# Design review: a minibinder against a Bacillus DinB family protein

The surface this binder covers on its target, a DinB family protein from Bacillus, has three main parts. Helices form a hydrophobic patch rich in aromatic side chains. Beside it runs a helical rim bearing both positive and negative charges, and next to that lies a loop that mixes aliphatic and basic residues.

Target sequence: MNKDTVIQHYEHSIEWAKSLMEVTDEEWRRAIADGKWSTAEIIAHFVPWDEFILKARLKEFWNDRPLPQAPDVHKMNQQSAERARKEKKSETIGRFIAVRTELLQEMKKIEPSRWNEPFFIGRTKLTLLRYFQGLIEHDIHI

Starting binder, 63 residues: MKKSEIESLTSEQSEDLFNNHPELFAEARRDFGGMISIRVLVQSYLASMSDEEFAEFVRKAEQ

Modelled complex:
């Protein structure tokens, strides 16, 4: 895994989200399996997490201060799902693309040498490559 | 488990450790908020421990 592979994954996810405009509203709102999120809820839940990375983590990784604590997972996911149920498909997809595009632009600005420079989240030592490997693996698993 | 084996942990092994020992991962859980894969979280968290901390983790996980 390298910077280019991470960037390509995020570019692909944006194009995939654009293609979801062609999905019917029924398919968009149907749970993907019993007891699982719908496509709408899955796409919507990425938005606040991408915003957290963009605004709270990405610019602070190499500072000598503690990084902000992650939001409460259950509460944030519940709120994103509720919002998705009230929005049109185009609005949810639009927010995803806007936030992920901004995140991608900021990721591209980070110097290549920084992608292997260690930083800490709490006591855990990581590099950007490792951090985004974890994010990408999580995204695929969903 | 030896510290040299951390990089070889599979997703299934990492999930087993993570889910069977919630107290041992409470700090990592708060720091990452479920955003990254459990494999990368577990591997990175354990790899960041001192030898003494890792030995203590193994003792607690094997009880």

At the start, the binder's loop between helices 3 and 4 lays M35 and I36 on the hydrophobic patch. Binder S37 and helix 4 follow the rim, which runs from target R130 to E137, while binder E27, F32, S44 and S48 meet the target loop from I121 to L126.

All structures and binding effects here are computed, not measured. Each step alters the current lead, meaning the best design so far, and its changes carry forward only if it becomes the new lead.

## Around target R123

If the binder takes on E to D at position 53, its engagement with the target will likely be preserved. Binder E53, in helix 5, forms a salt bridge with target R123, which the shorter aspartate hardly reaches. Binder Y45 also loses its contact with that arginine, but binder E27 picks up the salt bridge, which may compensate. The starting design remains the current lead.

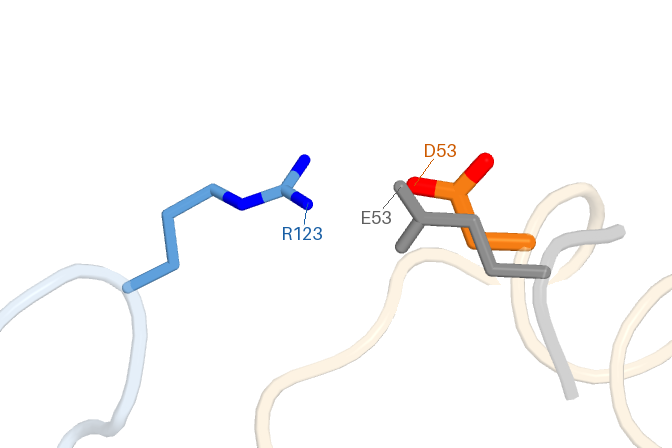
E to D at position 53 beside target R123, with the old side chain gray, the new one orange and the target blue. Here and below, any dashes link polar atoms that lie close in one sampled model; a bond that most other predictions lack is treated as absent in the text.

Here Y to F at position 45 keeps predicted binding steady. The helix 4 tyrosine rests against target R123, whereas phenylalanine only grazes target R123 and T124. The hydroxyl therefore seems dispensable, but with nothing gained the lead keeps Y45.

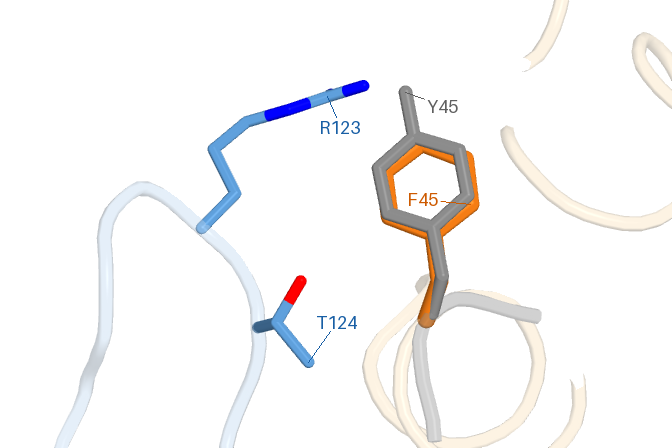
Y to F at position 45, with target R123 and T124.

## The rim and the target's loops

Computationally, the binder carrying S to I at position 37 and Q to E at position 43 binds far less favorably than the current lead. In the binder's loop, I37 keeps the backbone hydrogen bond to target G134 and extends its packing to target H138 and H141, but loses serine's hydrogen bond to target E137. On helix 4, E43 turns a hydrogen bond with target R130 into a salt bridge. Covering a carboxylate with a nonpolar group may be the cost, though neither change is tested alone.

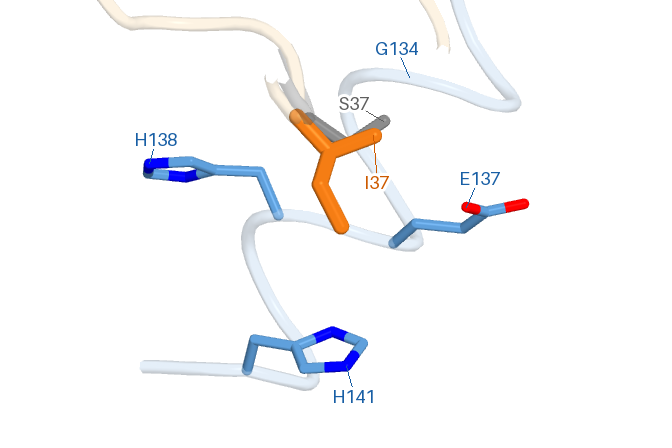
S to I at position 37, with target G134, E137, H138 and H141.

The next step tries D to Y at position 31 and S to V at position 44; modelled binding rises. On helix 3, Y31 retains the backbone hydrogen bond to target R57 and adds packing against P68, Q69, I121 and G122, spanning two target loops. On helix 4, V44 widens serine's contact with target L126 to include T124 and R130. Binder R30 now engages target Q69 and A70, and binder E27 hydrogen-bonds to the backbone of target R123. Both changes add nonpolar contact, so either could be responsible. Both enter the lead.

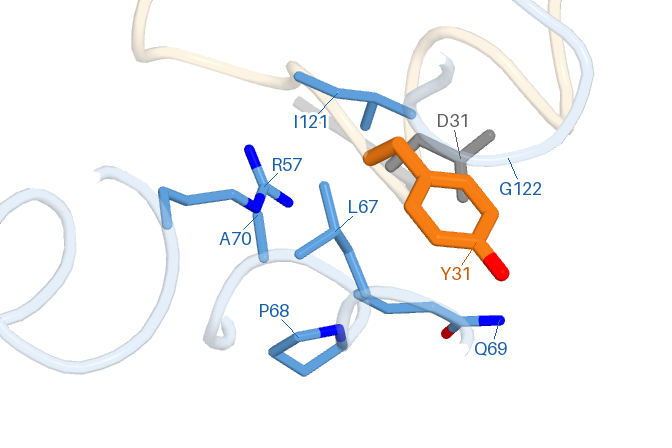
D to Y at position 31, with target R57, L67 through A70, I121 and G122.

The takeaway for E to T at position 7 with R to I at position 30 is that predicted binding deteriorates. In helix 1, T7 gives up glutamate's faint contact with target R130. In helix 3, I30 keeps arginine's packing on target Q69 and its backbone hydrogen bond with target A70. These contacts do little to explain the loss, and the pair is dropped.

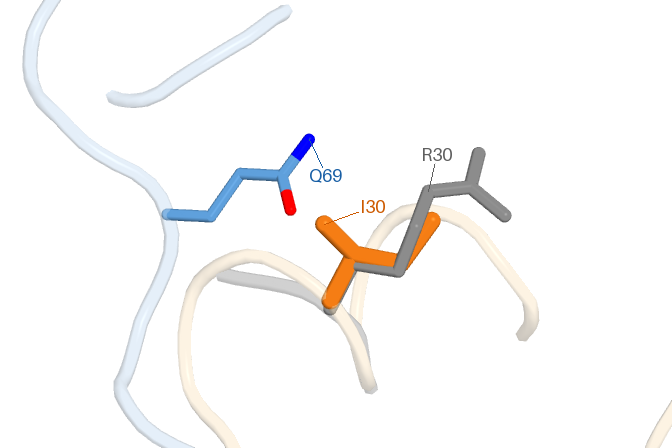
R to I at position 30, with target Q69.

If the binder is changed by Y to H at position 31 and Q to A at position 43, it is expected to bind far less strongly. Binder H31 still reaches target R57, I121 and G122 but lets go of P68 and Q69. Binder A43 cannot make glutamine's hydrogen bond to target R130. Each smaller side chain surrenders contact, and their shares of the loss cannot be separated.

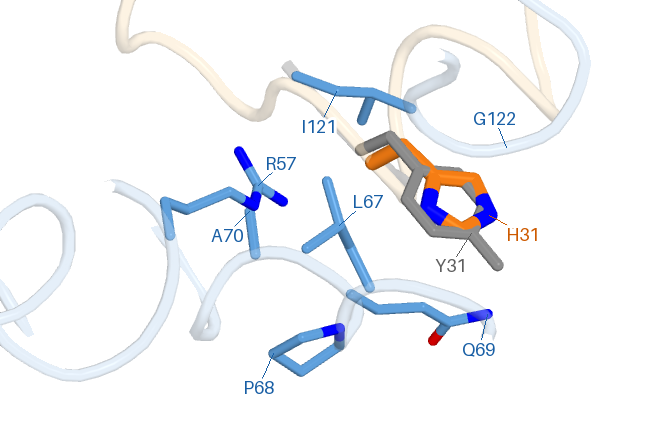
Y to H at position 31, with target R57, L67 through A70, I121 and G122.

Should the binder take on Y to D at position 45, its engagement will likely be severely impaired. Tyrosine lies against target R123, but the aspartate variant cannot be placed reliably, so its contacts are unknown. Since phenylalanine is tolerated, this position may need a ring or nonpolar bulk, perhaps to support the binder's own fold. A nearby arginine does not ensure that an acid will suit.

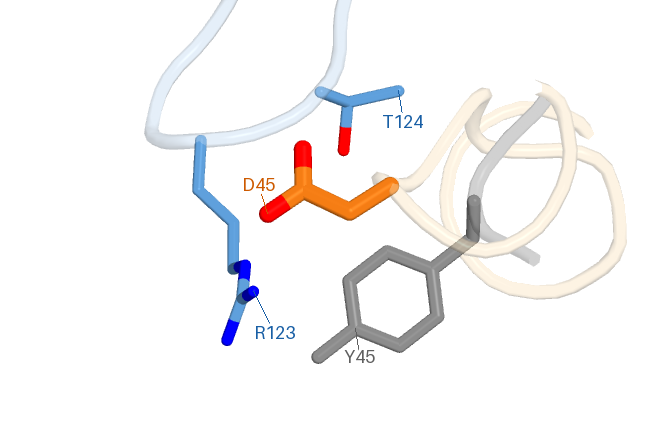
Y to D at position 45, laid onto the earlier design's pose, with target R123 and T124.

## The hydrophobic patch and its borders

Here M to P at position 35 raises predicted binding. From the binder's loop, methionine contacts target W49, F52, I53 and L135; proline keeps W49 and L135 and trades the others for F46 and H138. The gain comes even though binder F32 and I36 leave target Y131 and binder G34 loses its backbone hydrogen bond to target H138. Proline's compact ring plausibly fits the patch while stiffening the loop. This becomes the current lead.

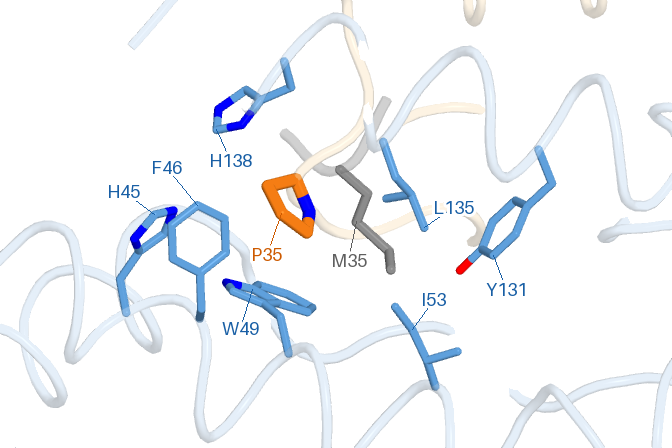
M to P at position 35, with target H45, F46, W49, I53, Y131, L135 and H138.

In the computation, the binder carrying R to K at position 39 binds comparably to the current lead. Either side chain forms a salt bridge from helix 4 to target E137, suggesting that the positive charge matters more than the group carrying it. Binder R39 stays.

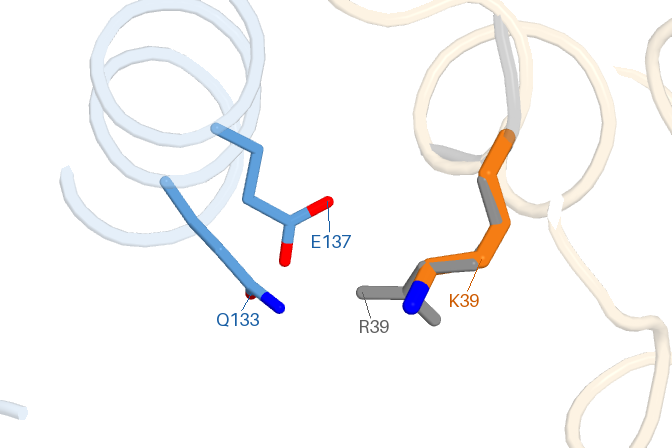
R to K at position 39, with target Q133 and E137.

Trying G to V at position 33 makes modelled binding drop sharply. This binder loop glycine only skims target W49, A70, P71 and V73. Valine settles against target V73 and binder I36 regains target Y131, but binder P35 loses target F46 and H138. A branched side chain probably disfavors a backbone shape that glycine permits, shifting the proline on the patch.

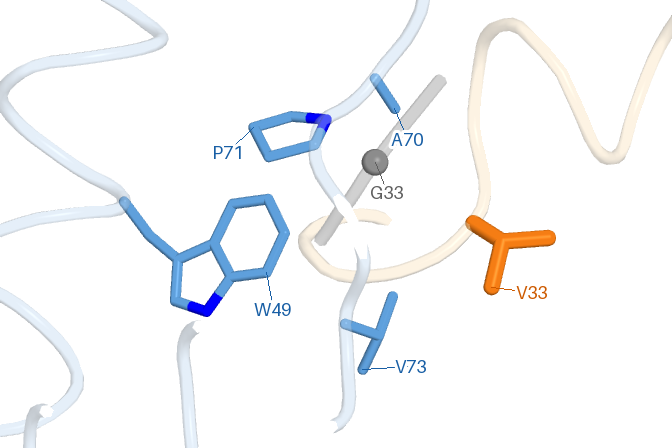
G to V at position 33, with target W49, A70, P71 and V73.

## The face of binder helix 4

For V to D at position 44 with S to W at position 48, the prediction is that binding deteriorates greatly. Binder D44 keeps target L126 and gains a salt bridge with R130, but loses T124. Binder W48 lies against target F120 and K125, giving up serine's packing on target T124 and its hydrogen bond to the K125 backbone. Contacts shift farther away too, with binder P35 leaving target F46. Partly burying a charge or forcing in a large ring could each outweigh the new interactions.

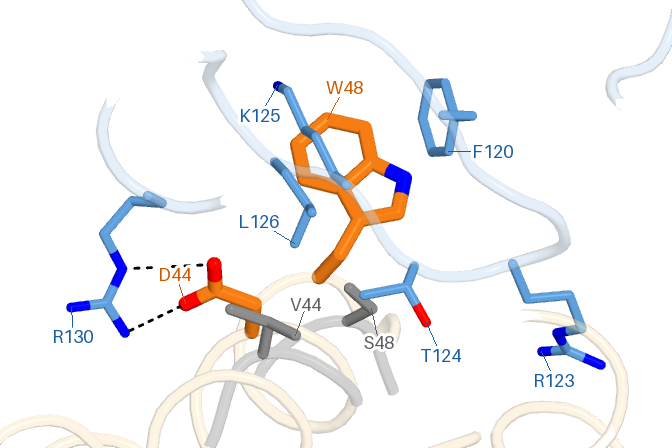
V to D at position 44 and S to W at position 48, with target F120, R123 through L126 and R130.

Given R to T at position 39 and V to F at position 40, the binder is predicted to bind less strongly. Binder T39 loses the salt bridge to target E137. Binder F40 adds target L126 and R130 to valine's contacts with Q133 and G134, while binder Q43 loses its hydrogen bond to target R130. The extra packing apparently fails to repay the lost polar contacts.

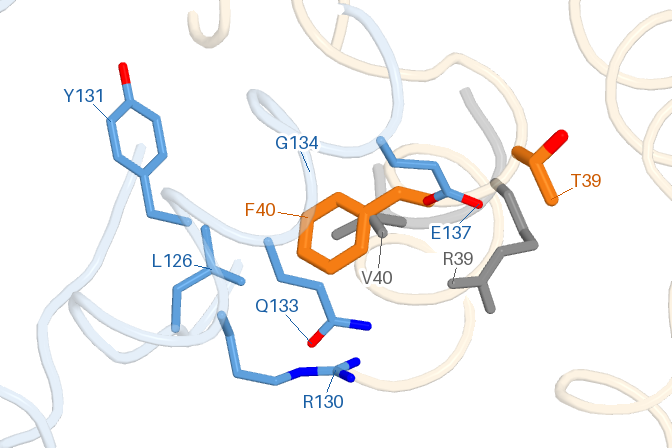
V to F at position 40 and R to T at position 39, with target L126, R130, Y131, Q133, G134 and E137.

If the binder takes on Y to W at position 31 and V to A at position 44, its engagement will likely be impaired. Binder W31 meets the same target residues as tyrosine, whereas A44 loses valine's packing and only brushes target T124 and K125. Binder R39 also comes close to the like-charged target R130. The contacts point toward position 44, although a cost from tryptophan cannot be excluded.

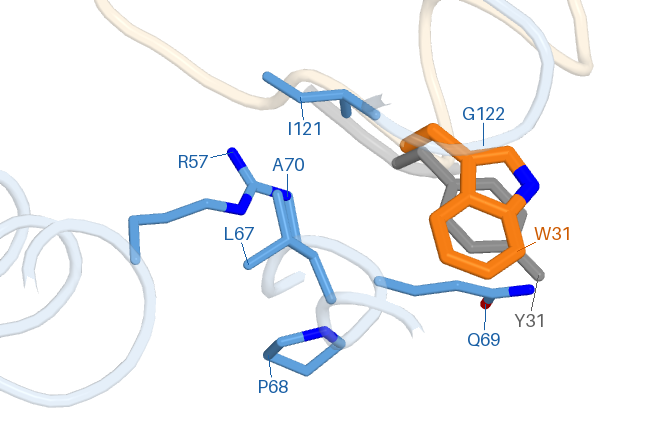
Y to W at position 31, with target R57, L67 through A70, I121 and G122.

## The binder's loop and its flanking helices

Here G to L at position 34 with P to F at position 35 lowers predicted binding steeply. Binder G34 makes only glancing contact with target W49 and V73. After the change, both new residues form backbone hydrogen bonds to target H138, and F35 adds target H45 and I53 to proline's partners. The richer contacts do not explain the result; loop strain, or binder R39 again nearing target R130, may contribute.

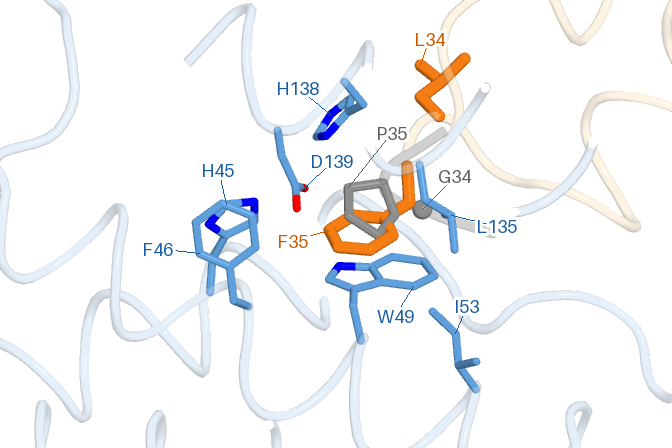
P to F at position 35 and G to L at position 34, with target H45, F46, W49, I53, L135, H138 and D139.

Computationally, the binder carrying A to P at position 28 and A to M at position 47 binds more favorably than the current lead. These positions, in helices 3 and 4 respectively, have no lasting contact with the target before or after. An effect on the binder's own shape is possible, but the interface offers no explanation. Both changes carry forward.

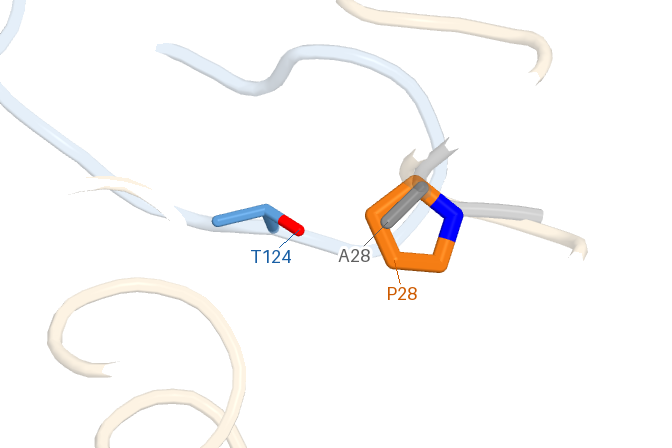
A to P at position 28, with target T124.

This step tries Y to D at position 31 and P to N at position 35; modelled binding falls heavily. Binder D31 keeps only its backbone hydrogen bond to target R57, and N35 holds target W49 and L135 but loses F46 and H138. Binder G34 recovers its hydrogen bond to target H138, yet this seemingly cannot offset replacing two well-packed rings with polar groups.

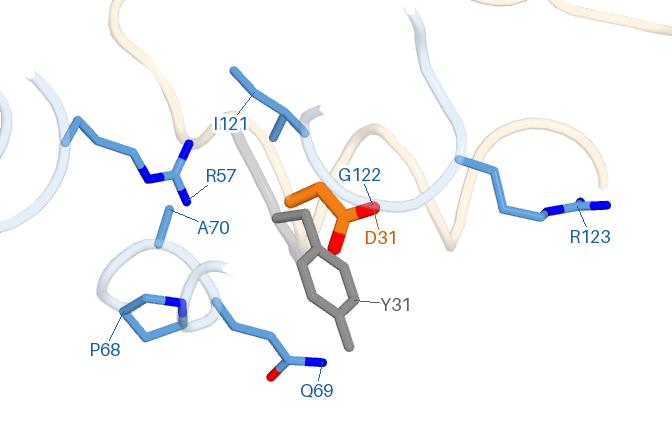
Y to D at position 31, with target R57, P68 through A70 and I121 through R123.

The takeaway for Y to D at position 31 with P to F at position 35 is a large deterioration in predicted binding. Binder D31 retains target R57, I121 and G122 but loses P68 and Q69, and binder R30 releases target Q69 and A70. Binder F35 gains target H45 while losing F46 and L135. Losing hold of that target loop is a plausible cause, though phenylalanine may share the responsibility.

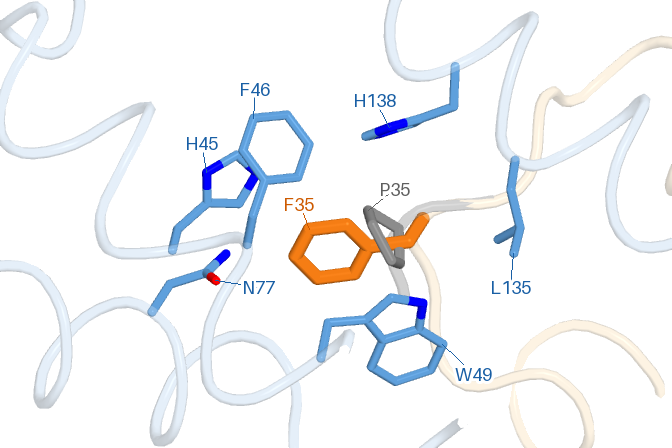
P to F at position 35, with target H45, F46, W49, N77, L135 and H138.

If the binder is changed by E to Q at position 27, it is expected to bind much less strongly. The helix 3 glutamate lies along target R123 and hydrogen-bonds to its backbone; the glutamine variant yields no trustworthy arrangement on the target. As the side chains are similar in size, the negative charge may be what matters, though no new contacts are available to confirm it. The lead keeps E27.

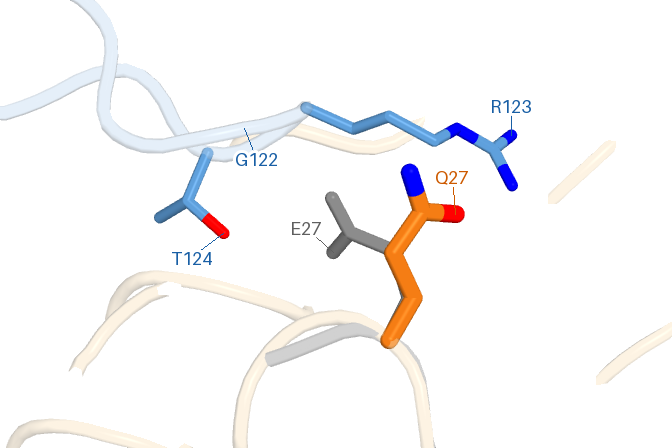
E to Q at position 27, laid onto the earlier design's pose, with target G122, R123 and T124.

## The whole interface

The best design overall differs from the start by carrying P28, Y31, P35, V44 and M47. It is predicted to bind far better, and its interface is modelled with confidence.

Final binder: MKKSEIESLTSEQSEDLFNNHPELFAEPRRYFGGPISIRVLVQVYLMSMSDEEFAEFVRKAEQ

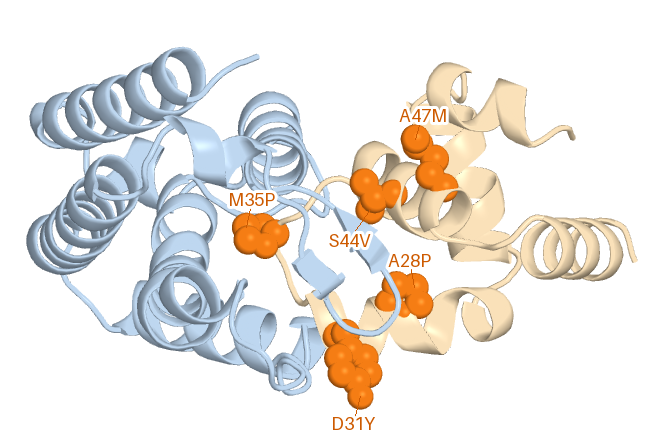
The final complex, with the target pale blue, the binder pale orange and side chains that differ from the start as orange spheres.

On the hydrophobic patch, the predictions favor a compact binder loop, with proline at 35 against target F46, W49, L135 and H138, and glycine at 33. Single changes support both choices, as they do glutamate at binder position 27 beside target R123 and an aromatic ring at binder position 45.

Paired changes suggest, less directly, a tyrosine at binder position 31 to span the target's loops, valine at 44 against target T124 and L126, and a small hydrogen-bonding residue at 48. Binder F32, never varied, adds packing on target I121, T124 and L126. Along the rim, the favored binder offers S37 and a positive charge at 39 to target E137, and Q43 to target R130. Binder P28 and M47 are favored as a pair, for reasons unknown.

The predictions argue against adding bulk to the binder's loop, placing aspartate at its packing positions, neutralizing its position 27, or trading its polar partnerships for larger hydrophobic groups. On this surface, touching more of the target often accompanies weaker predicted binding, so fit appears to count for more than coverage.